# Fitting an antibody to a charged site on V-type ATP synthase subunit F

How does an antibody grip a surface where acidic and basic side chains lie among small hydrophobic patches? Any polar group it buries gives up water and needs a partner in return. That was the problem posed by this site on subunit F of the V-type ATP synthase from Candidatus Desantisbacteria.

The target sequence was: MNKVAVIGVESSVLVFKFLNVDVFPVKDARGCVEVLRKIIGKYSIIFIDELFIDEASSLISESDRDIAMTIIPLPLQGRSSGNAVKRIKDFIRKAMGISVS

The starting antibody Fv was: VH: QVQLQQSGAELVKPGASVKLSCKASGYTSKFAPMQWVKQRPGQGLEWIGEILPADGYVNYNQKFKGKATLTVDTSSSTAYMQLSSLTSEDSAVYYCANDYGYREYWGQGTTLTVSS VL: DVVMTQTPLSLPVSLGDQASISCRSSQSLVDINGNTDLHWYLQKPGQSPKLLIYKVSNRASGVPDRFSGSGSGTDFTLKISRVEAEDLGVYFCSQDLDFLYTFGGGTKLEIK

Computed backbone of the complex, before any changes:
């Protein structure tokens, strides 16, 4: 069972399927919050596109007070997306003890 | 480790409304949805909807929109379901269930009887 | 809407027998991530339902290893290798592929 999910626009998230991470493509920030509400109790770490922070801010704030689950905004689009892939790999390696390629 | 205590049986007349409660004790998370399920006598299970305590958002089964209204009071760890415009088809046992990471806890059920 | 069809409706057994319950969905339950959102519940007499198996084959906490789930796509099976008295009741399959839950009609496991 995957403990890590990524929510973002389709072009930004499909690459993460190669990291054994569940992906949830959405079209916009409203879609992000809709998916987030439905999956939030099912994952230990949920990465979202940082462009969606404003719409998701209340859920992000509540996640800061939860010891079992974290929502992490990352730059999933544009030239910063390579750094997001690296950071997700590092999170999985260190937090979960799972080797990713 | 979580216990869900549901309110007692209800006998109500057609056309009335009723509000059922589900109180959680033990450790719960604002990110664990509270689900509601209907079971008519001798029949299967029917999902009504779920409410996320963190922001109060409700995901309804379309069949129950307008019939059921889900709310939560996080200060008392109590979820509520109001059923309106009651008919005999609403007579059933109603369960609440709390799910976090596939650890599920169910209430004992509340029997609702709608009779004239 | 996803329709869940269970067979048989009633399954009489002797204690110690192997039991097998089938569930078929009206469409594939495989999501974009390759997860299959098929679950099994047991409702013992006079009790609320209890999750047994999630995502086809994962046993819920506290569920004995005599329970196993299998299947793919639209056809799924729950097996009990050695039926005990505490296993008697009604078994439901369920799905939540699009976050809308539907249940099968149930299979009653009962003593011959």
């Amino acid at each position: 069972m995957n403990k890590v999910a990524v929510i973002g626009v389709e072009s930004s998230v499909l690459v993460f399927k190669f990291l054994n991470v569940d992906v949830f493509p959405v079209k916009d920030a409203r879609g992000c919050v809709e998916v987030l509400r439905k999956i939030i109790g099912k994952y230990s770490i949920i990465f979202i596109d940082e462009l969606f922070i404003d719409e998701a801010s209340s859920l992000i704030s509540e996640s800061d007070r939860d010891i079992a689950m974290t929502i992490i905004p990352l730059p999933l689009q544009g030239r910063s997306s390579g750094n997001a892939v690296k950071r997700i790999k590092d999170f999985i390696r260190k937090a979960m003890g799972i080797s990713v390629s | 480790q979580v216990q869900l205590q549901q309110s007692g049986a209800e006998l109500v007349k057609p056309g009335a409304s009723v509000k059922l409660s589900c109180k959680a004790s033990g450790y719960t998370s604002k990110f664990a949805p509270m689900q509601w399920v209907k079971q008519r006598p001798g029949q299967g299970l029917e999902w009504i909807g779920e409410i996320l305590p963190a922001d109060g958002y409700v995901n309804y089964n379309q069949k129950f929109k307008g019939k059921a209204t889900l709310t939560v009071d996080t200060s008392s760890s109590t979820a509520y379901m109001q059923l309106s415009s009651l008919t005999s088809e609403d007579s059933a046992v109603y369960y609440c269930a709390n799910d976090y990471g596939y650890r599920e806890y169910w209430g004992q059920g509340t029997t609702l009887t709608v009779s004239s | 809407d996803v329709v869940m069809t269970q067979t048989p409706l009633s399954l009489p057994v002797s204690l110690g027998d192997q039991a097998s319950i089938s569930c078929r969905s009206s469409q594939s339950l495989v999501d974009i991530n390759g997860n299959t959102d098929l679950h099994w519940y047991l409702q013992k007499p006079g009790q609320s339902p209890k999750l047994l198996i999630y995502k086809v084959s994962n046993r819920a906490s506290g569920v004995p290893d005599r329970f196993s789930g299998s299947g793919s796509g639209t056809d799924f099976t729950l097996k009990i290798s050695r039926v005990e008295a505490e296993d008697l009741g009604v078994y439901f399959c369920s799905q939540d592929l699009d976050f809308l839950y539907t249940f099968g009609g149930g299979t009653k496991l009962e003593i011959k």

Every structure and every effect on binding described here came from computational prediction, with nothing measured in a laboratory. Antibody residues are marked HC or LC, for heavy or light chain, and numbered sequentially along each chain; unmarked residues belong to the target.

At the outset, the heavy chain lay against Arg37, Ile40 and the stretch from Glu62 to Met69, while the light chain met the strand from Asp22 to Pro25, along with Lys38 and Lys42. Each mutant was compared with the parent sequence, meaning the best design up to that point.

## Tryptophan in place of LC Tyr54

Tryptophan in place of LC Tyr54 left predicted binding about the same. Both rings rested against Met1 from this framework position, so the larger one apparently had nothing more to offer. The tyrosine stayed.

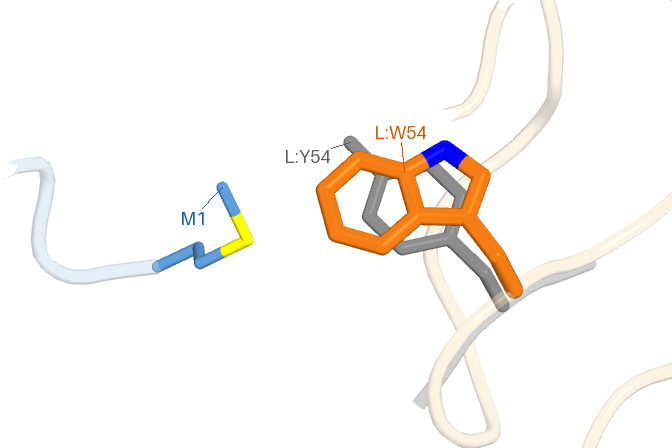
Tryptophan in place of LC Tyr54 beside Met1, with the old side chain gray, the new one orange and target residues blue. Only one of the repeated predictions is pictured each time, with dashes for its possible hydrogen bonds; the text counts only contacts that most of the models share.

## Valine in place of LC Phe99

Valine in place of LC Phe99 was predicted to destabilize the complex. In CDR-L3, phenylalanine had packed against Lys38 and Ile39, whereas valine only grazed Lys38. LC Asp98 gained a backbone hydrogen bond to Lys38, but heavy-chain packing on Arg37 and Met1 was lost. Valine was probably too short to cover this patch.

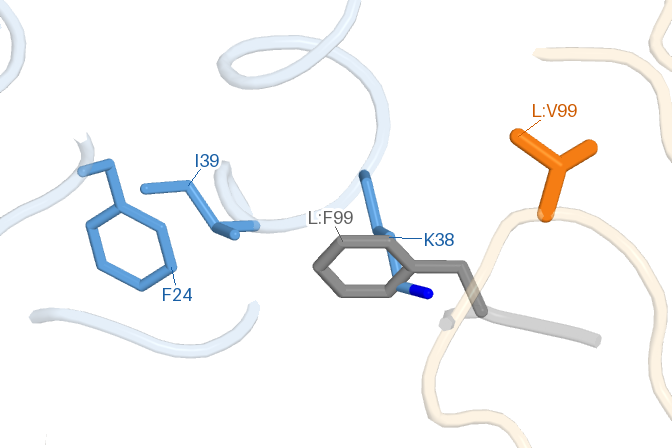
Valine in place of LC Phe99, with Phe24, Lys38 and Ile39.

## Serine in place of HC Asn59

With serine in place of HC Asn59, the score hardly moved. The CDR-H2 asparagine had only brushed Lys38; serine hydrogen-bonded to it, and HC Glu50 added a salt bridge to the same lysine. Those bonds may have merely repaid the cost of displacing water, and the substitution was not kept.

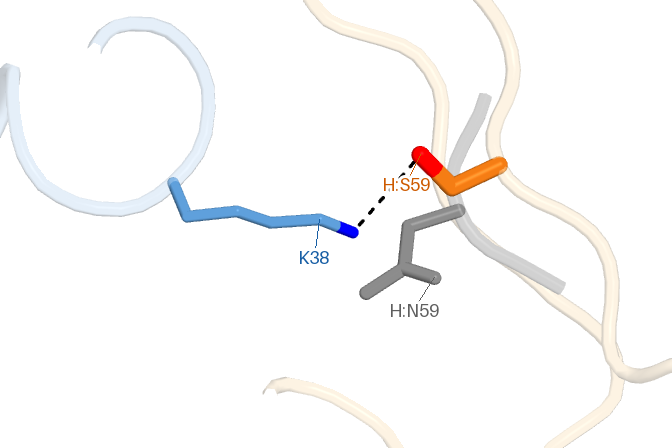
Serine in place of HC Asn59, near Lys38.

## Asparagine in place of HC Ala54

The calculation disfavored asparagine in place of HC Ala54. This CDR-H2 alanine had lightly touched Leu59 and Glu62. The mutant could not be placed with confidence, so crowding of the helix by a larger, polar side chain remained only a guess.

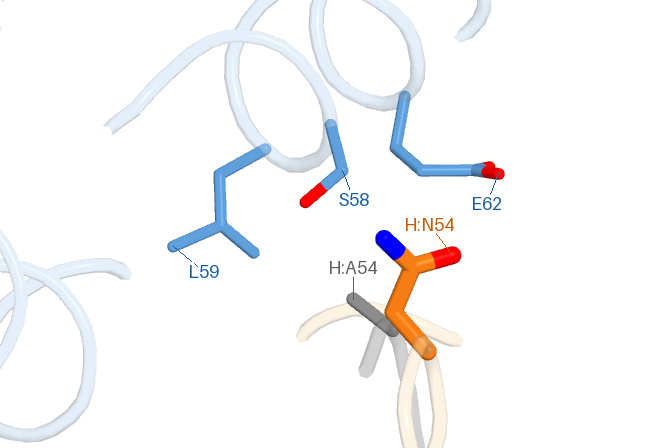
Asparagine in place of HC Ala54, laid onto the parent's pose beside Ser58, Leu59 and Glu62.

## Aspartate in place of HC Ser29

Aspartate in place of HC Ser29 was expected neither to help nor to hurt. In CDR-H1, a hydrogen bond to Asp66 gave way to two neighboring negative charges. HC Lys30 gained packing on Glu62, while HC Asp55 lost packing on Arg37. Water may have screened the repulsion. Serine was retained.

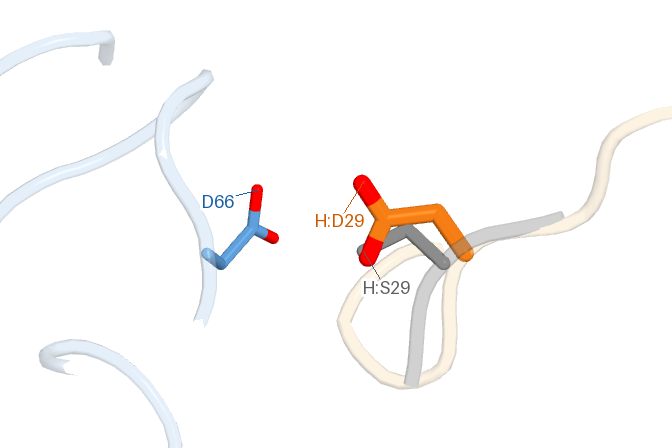
Aspartate in place of HC Ser29, beside Asp66.

## Glutamate in place of HC Tyr102

Glutamate in place of HC Tyr102 scored level with the parent sequence and was not kept. The CDR-H3 ring had packed on Met1, which glutamate scarcely reached. HC Lys30 drew closer to Glu62, while hydrogen bonds to Asp66 and Asp22 and some packing on Arg37 disappeared. Covering Met1 seemed to matter little.

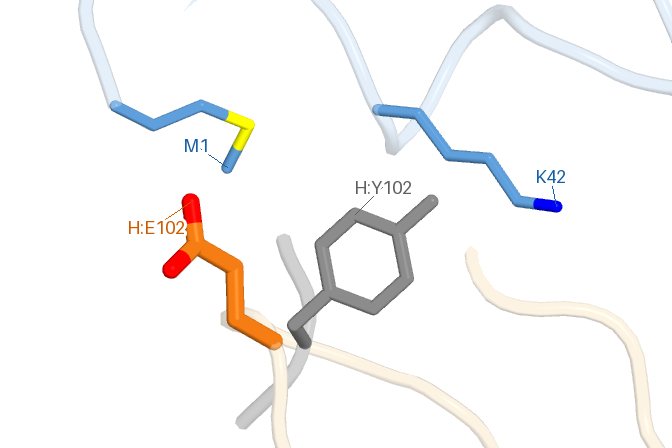
Glutamate in place of HC Tyr102, with Met1 and Lys42.

## Arginine in place of HC Lys30

Arginine in place of HC Lys30 made no clear difference to predicted binding. It preserved the salt bridge from CDR-H1 to Glu62 but came near the like charge of Arg65. Elsewhere, HC Ala54 settled against Glu62 and HC Tyr102 left Met1. Either basic residue appeared adequate, and lysine remained.

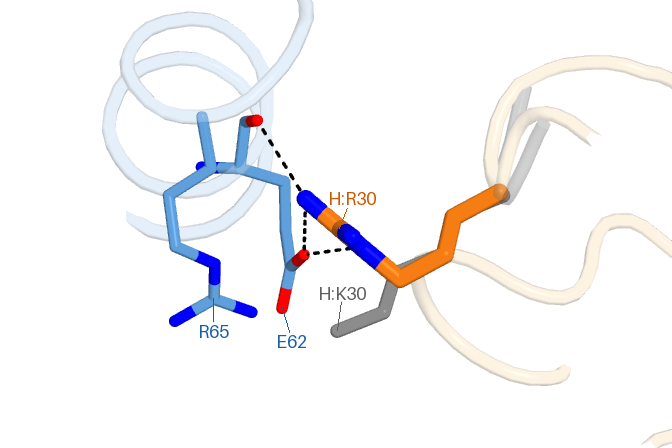
Arginine in place of HC Lys30, with Glu62 and Arg65.

## Tyrosine in place of LC Asp37

Tyrosine in place of LC Asp37 was predicted to stabilize the complex, and this mutant became the parent sequence. The CDR-L1 aspartate had made no steady contact, and tyrosine only grazed Phe24. However, HC Tyr102 now packed on Lys42, and LC Asp96 and LC Asp98 made backbone hydrogen bonds to Lys38, although LC Phe99 lost Ile39. The benefit was plausibly indirect, with the ring helping to seat neighboring loops.

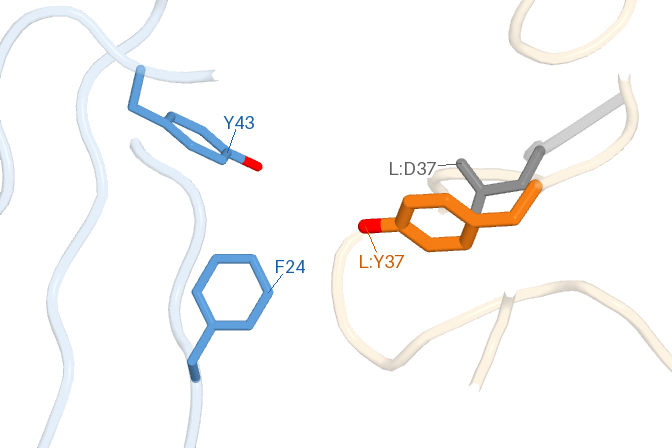
Tyrosine in place of LC Asp37, with Phe24 and Tyr43.

## Leucine in place of LC Asn33

Predicted binding was far weaker with leucine in place of LC Asn33. From CDR-L1, asparagine had packed against Asp22 and Val23 and hydrogen-bonded to the Val23 backbone. The mutant gave no reliable pose. Leucine has a similar size but no amide, so it would presumably have left that strand's backbone without a partner.

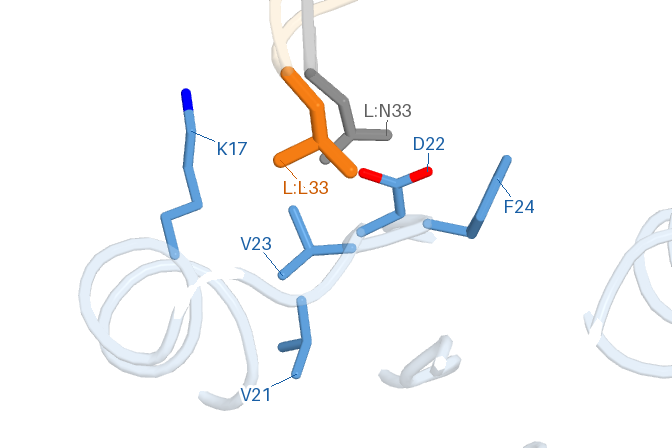
Leucine in place of LC Asn33, laid onto the parent's pose with Lys17 and Val21 through Phe24.

## Serine in place of HC Gly101

The calculation was indifferent to serine in place of HC Gly101. The hydrogen bond from CDR-H3 to Gly41 survived, as a bond between two backbones can when the side chain changes. HC Lys30 also gained one to the Glu62 backbone. Serine seemed to fit, but glycine stayed.

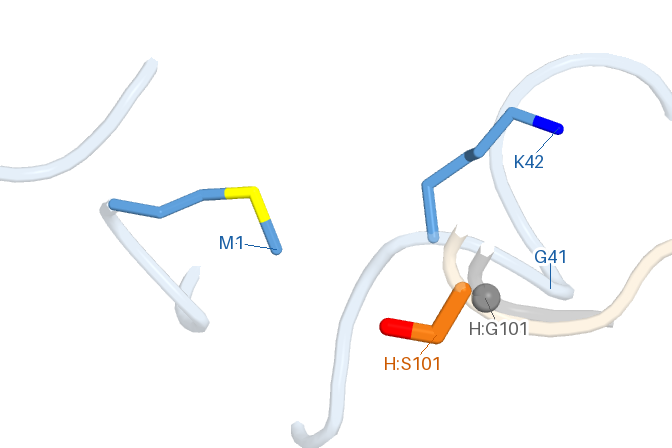
Serine in place of HC Gly101, with Met1, Gly41 and Lys42.

## Leucine in place of HC Phe31

Leucine in place of HC Phe31 was superior by the score and was carried forward. This CDR-H1 residue gave up Met69 but still packed against Ile40, Glu62, Ser63 and Asp66. HC Tyr100 gained a hydrogen bond to Asp66, while the HC Lys30 salt bridge and the LC Asp98 backbone bond dropped out. A smaller, more flexible hydrophobic group may have fitted this recess more comfortably.

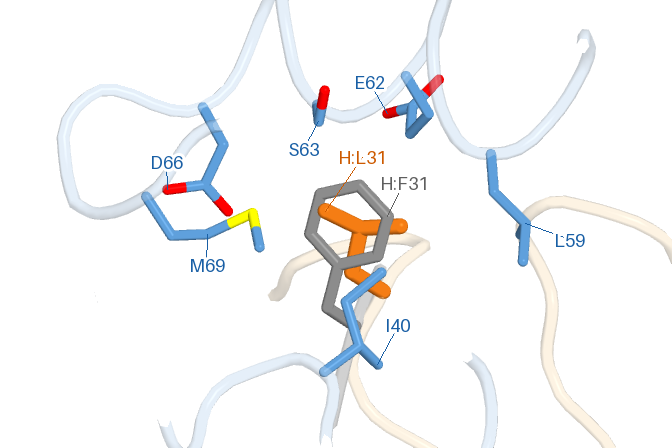
Leucine in place of HC Phe31, among Ile40, Leu59, Glu62, Ser63, Asp66 and Met69.

## Lysine in place of HC Pro33

Lysine in place of HC Pro33 was expected to help, and it joined the parent sequence. Proline had made no lasting contact from this CDR-H1 position; lysine hydrogen-bonded to the backbone of Arg37 and Lys38. Carbonyls near the end of a helix often lack partners, which could explain why an ammonium group suited a spot beside two basic residues.

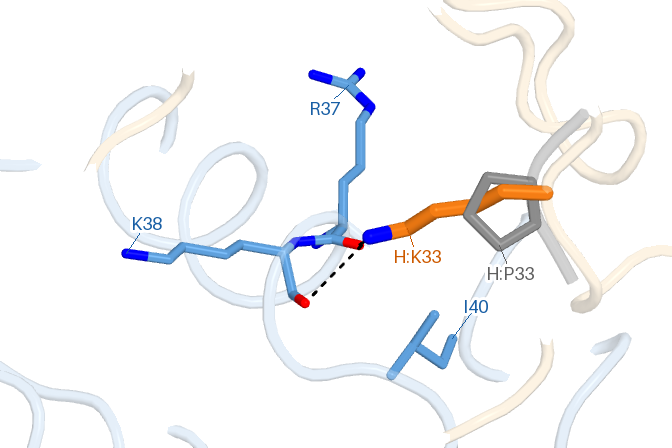
Lysine in place of HC Pro33, with Arg37, Lys38 and Ile40.

## Histidine in place of LC Tyr54

Histidine in place of LC Tyr54 had a neutral predicted effect. By now the tyrosine only skimmed Met1, and histidine made no steady contact at all. Together with the tryptophan mutant, this suggested a peripheral position, and tyrosine again stayed.

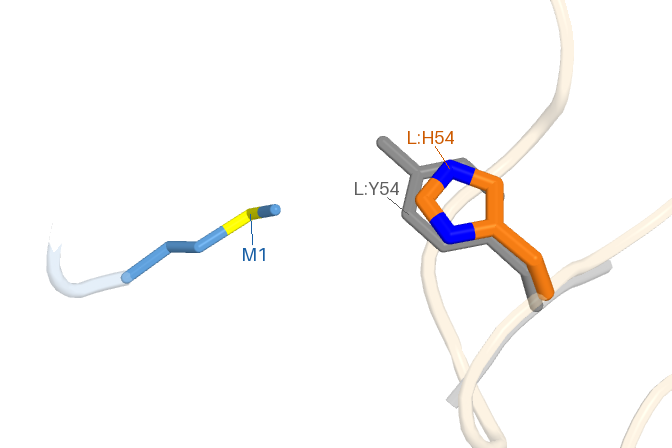
Histidine in place of LC Tyr54, with Met1.

## Valine in place of LC Asp31

Valine in place of LC Asp31 was predicted to destabilize the complex severely. Aspartate had made only glancing contact with Phe24, as valine did with Asp22. Next door, however, LC Ile32 lost its backbone hydrogen bond to Lys17 and its packing on Pro25. HC Tyr102 also left Lys42, and new heavy-chain contacts with Ile40, Gly41 and Met69 did not compensate. The aspartate may have been holding CDR-L1 in shape.

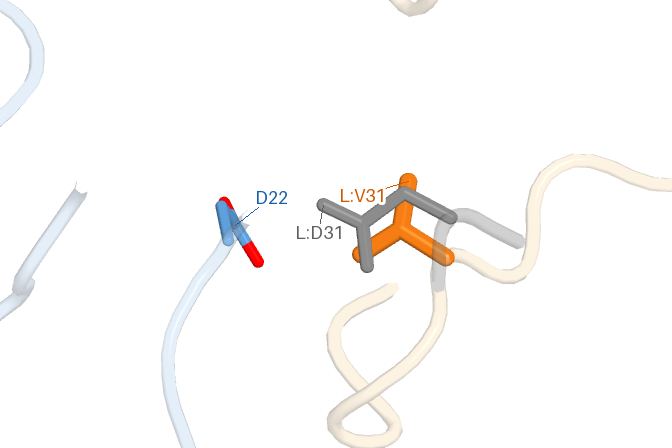
Valine in place of LC Asp31 near Asp22, with the parent antibody laid onto the mutant's pose.

## Arginine in place of HC Ser29

Arginine in place of HC Ser29 scored much like the parent sequence, which stood. The hydrogen bond to Asp66 became a salt bridge, and HC Tyr100 gained packing on Met69. Since neither a negative nor a positive charge had mattered here, the position was probably well exposed to water.

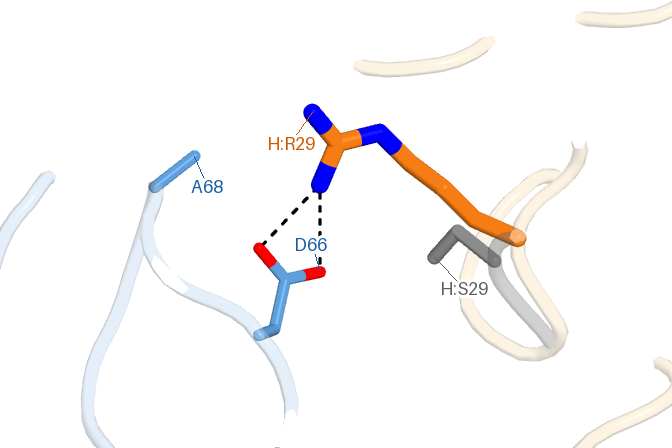
Arginine in place of HC Ser29, with Asp66 and Ala68.

## Glutamate in place of LC Asp98

Predicted binding held steady with glutamate in place of LC Asp98. Both acids made only slight contact with Lys38 from CDR-L3, and the extra methylene produced no salt bridge. Aspartate was kept.

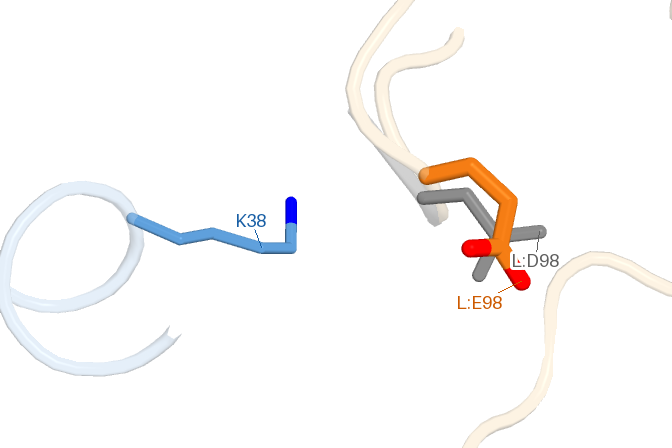
Glutamate in place of LC Asp98, near Lys38.

## Asparagine in place of HC Tyr57

Asparagine in place of HC Tyr57 was neither favored nor disfavored by the calculation. Both CDR-H2 residues packed against Arg37, so that contact did not appear to require an aromatic ring. The parent sequence was unchanged.

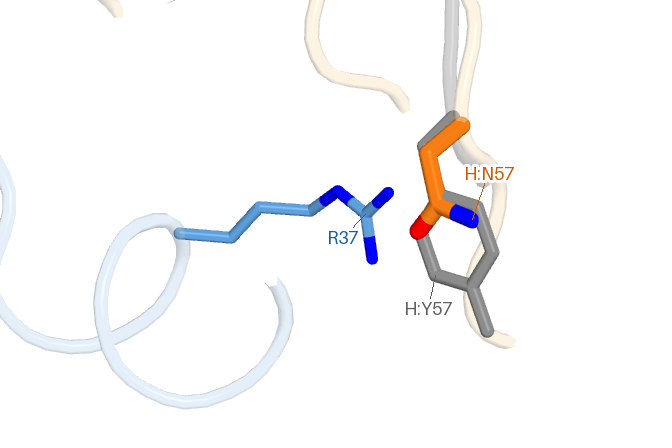
Asparagine in place of HC Tyr57, beside Arg37.

## Leucine in place of LC Asp31

Leucine in place of LC Asp31 was far inferior by the score. It packed on Phe24, which aspartate had only brushed, and the heavy chain gained the same contacts as with valine. Yet LC Ile32 again lost its bond to Lys17, and LC Asn33 lost its bond to the Val23 backbone. Both hydrophobic substitutions thus pointed to a role for the carboxylate in organizing the loop.

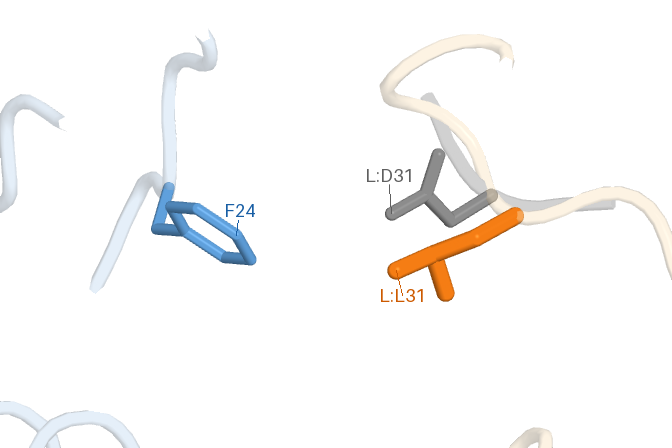
Leucine in place of LC Asp31, against Phe24.

## What this target wants from a binder

The best design carried tyrosine in place of LC Asp37, leucine in place of HC Phe31 and lysine in place of HC Pro33. It was far superior to the start by the score, with a confidently predicted interface.

Its sequence was: VH: QVQLQQSGAELVKPGASVKLSCKASGYTSKLAKMQWVKQRPGQGLEWIGEILPADGYVNYNQKFKGKATLTVDTSSSTAYMQLSSLTSEDSAVYYCANDYGYREYWGQGTTLTVSS VL: DVVMTQTPLSLPVSLGDQASISCRSSQSLVDINGNTYLHWYLQKPGQSPKLLIYKVSNRASGVPDRFSGSGSGTDFTLKISRVEAEDLGVYFCSQDLDFLYTFGGGTKLEIK

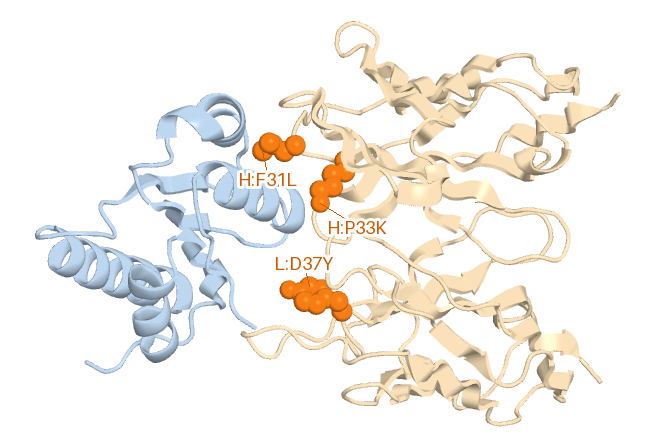
The final complex, with the target pale blue, the antibody pale orange and the side chains that differ from the start as orange spheres.

On the heavy chain, the predictions favored a medium-sized hydrophobic residue, HC Leu31, between Ile40 and the Glu62 to Asp66 stretch, and a long hydrogen-bond donor, HC Lys33, reaching the backbone of Arg37 and Lys38. On the light chain, they favored the small polar LC Asp31 and LC Asn33 facing the Asp22 to Pro25 strand, the ring of LC Tyr37 near Phe24, and the bulk of LC Phe99 against Lys38. Salt bridges from HC Asp55 to Arg37 and LC Asp96 to Lys42 were present in both the starting and final models, though neither residue was varied.

The calculations argued against hydrophobic replacements for LC Asp31 or LC Asn33, against shrinking LC Phe99 to valine, and, with no reliable pose to show why, against asparagine at HC Ala54. They were largely indifferent to changes near Met1 and to new salt bridges with Asp66 or Lys38. What they favored overall was close-fitting packing, with polar partners for the target's exposed backbone.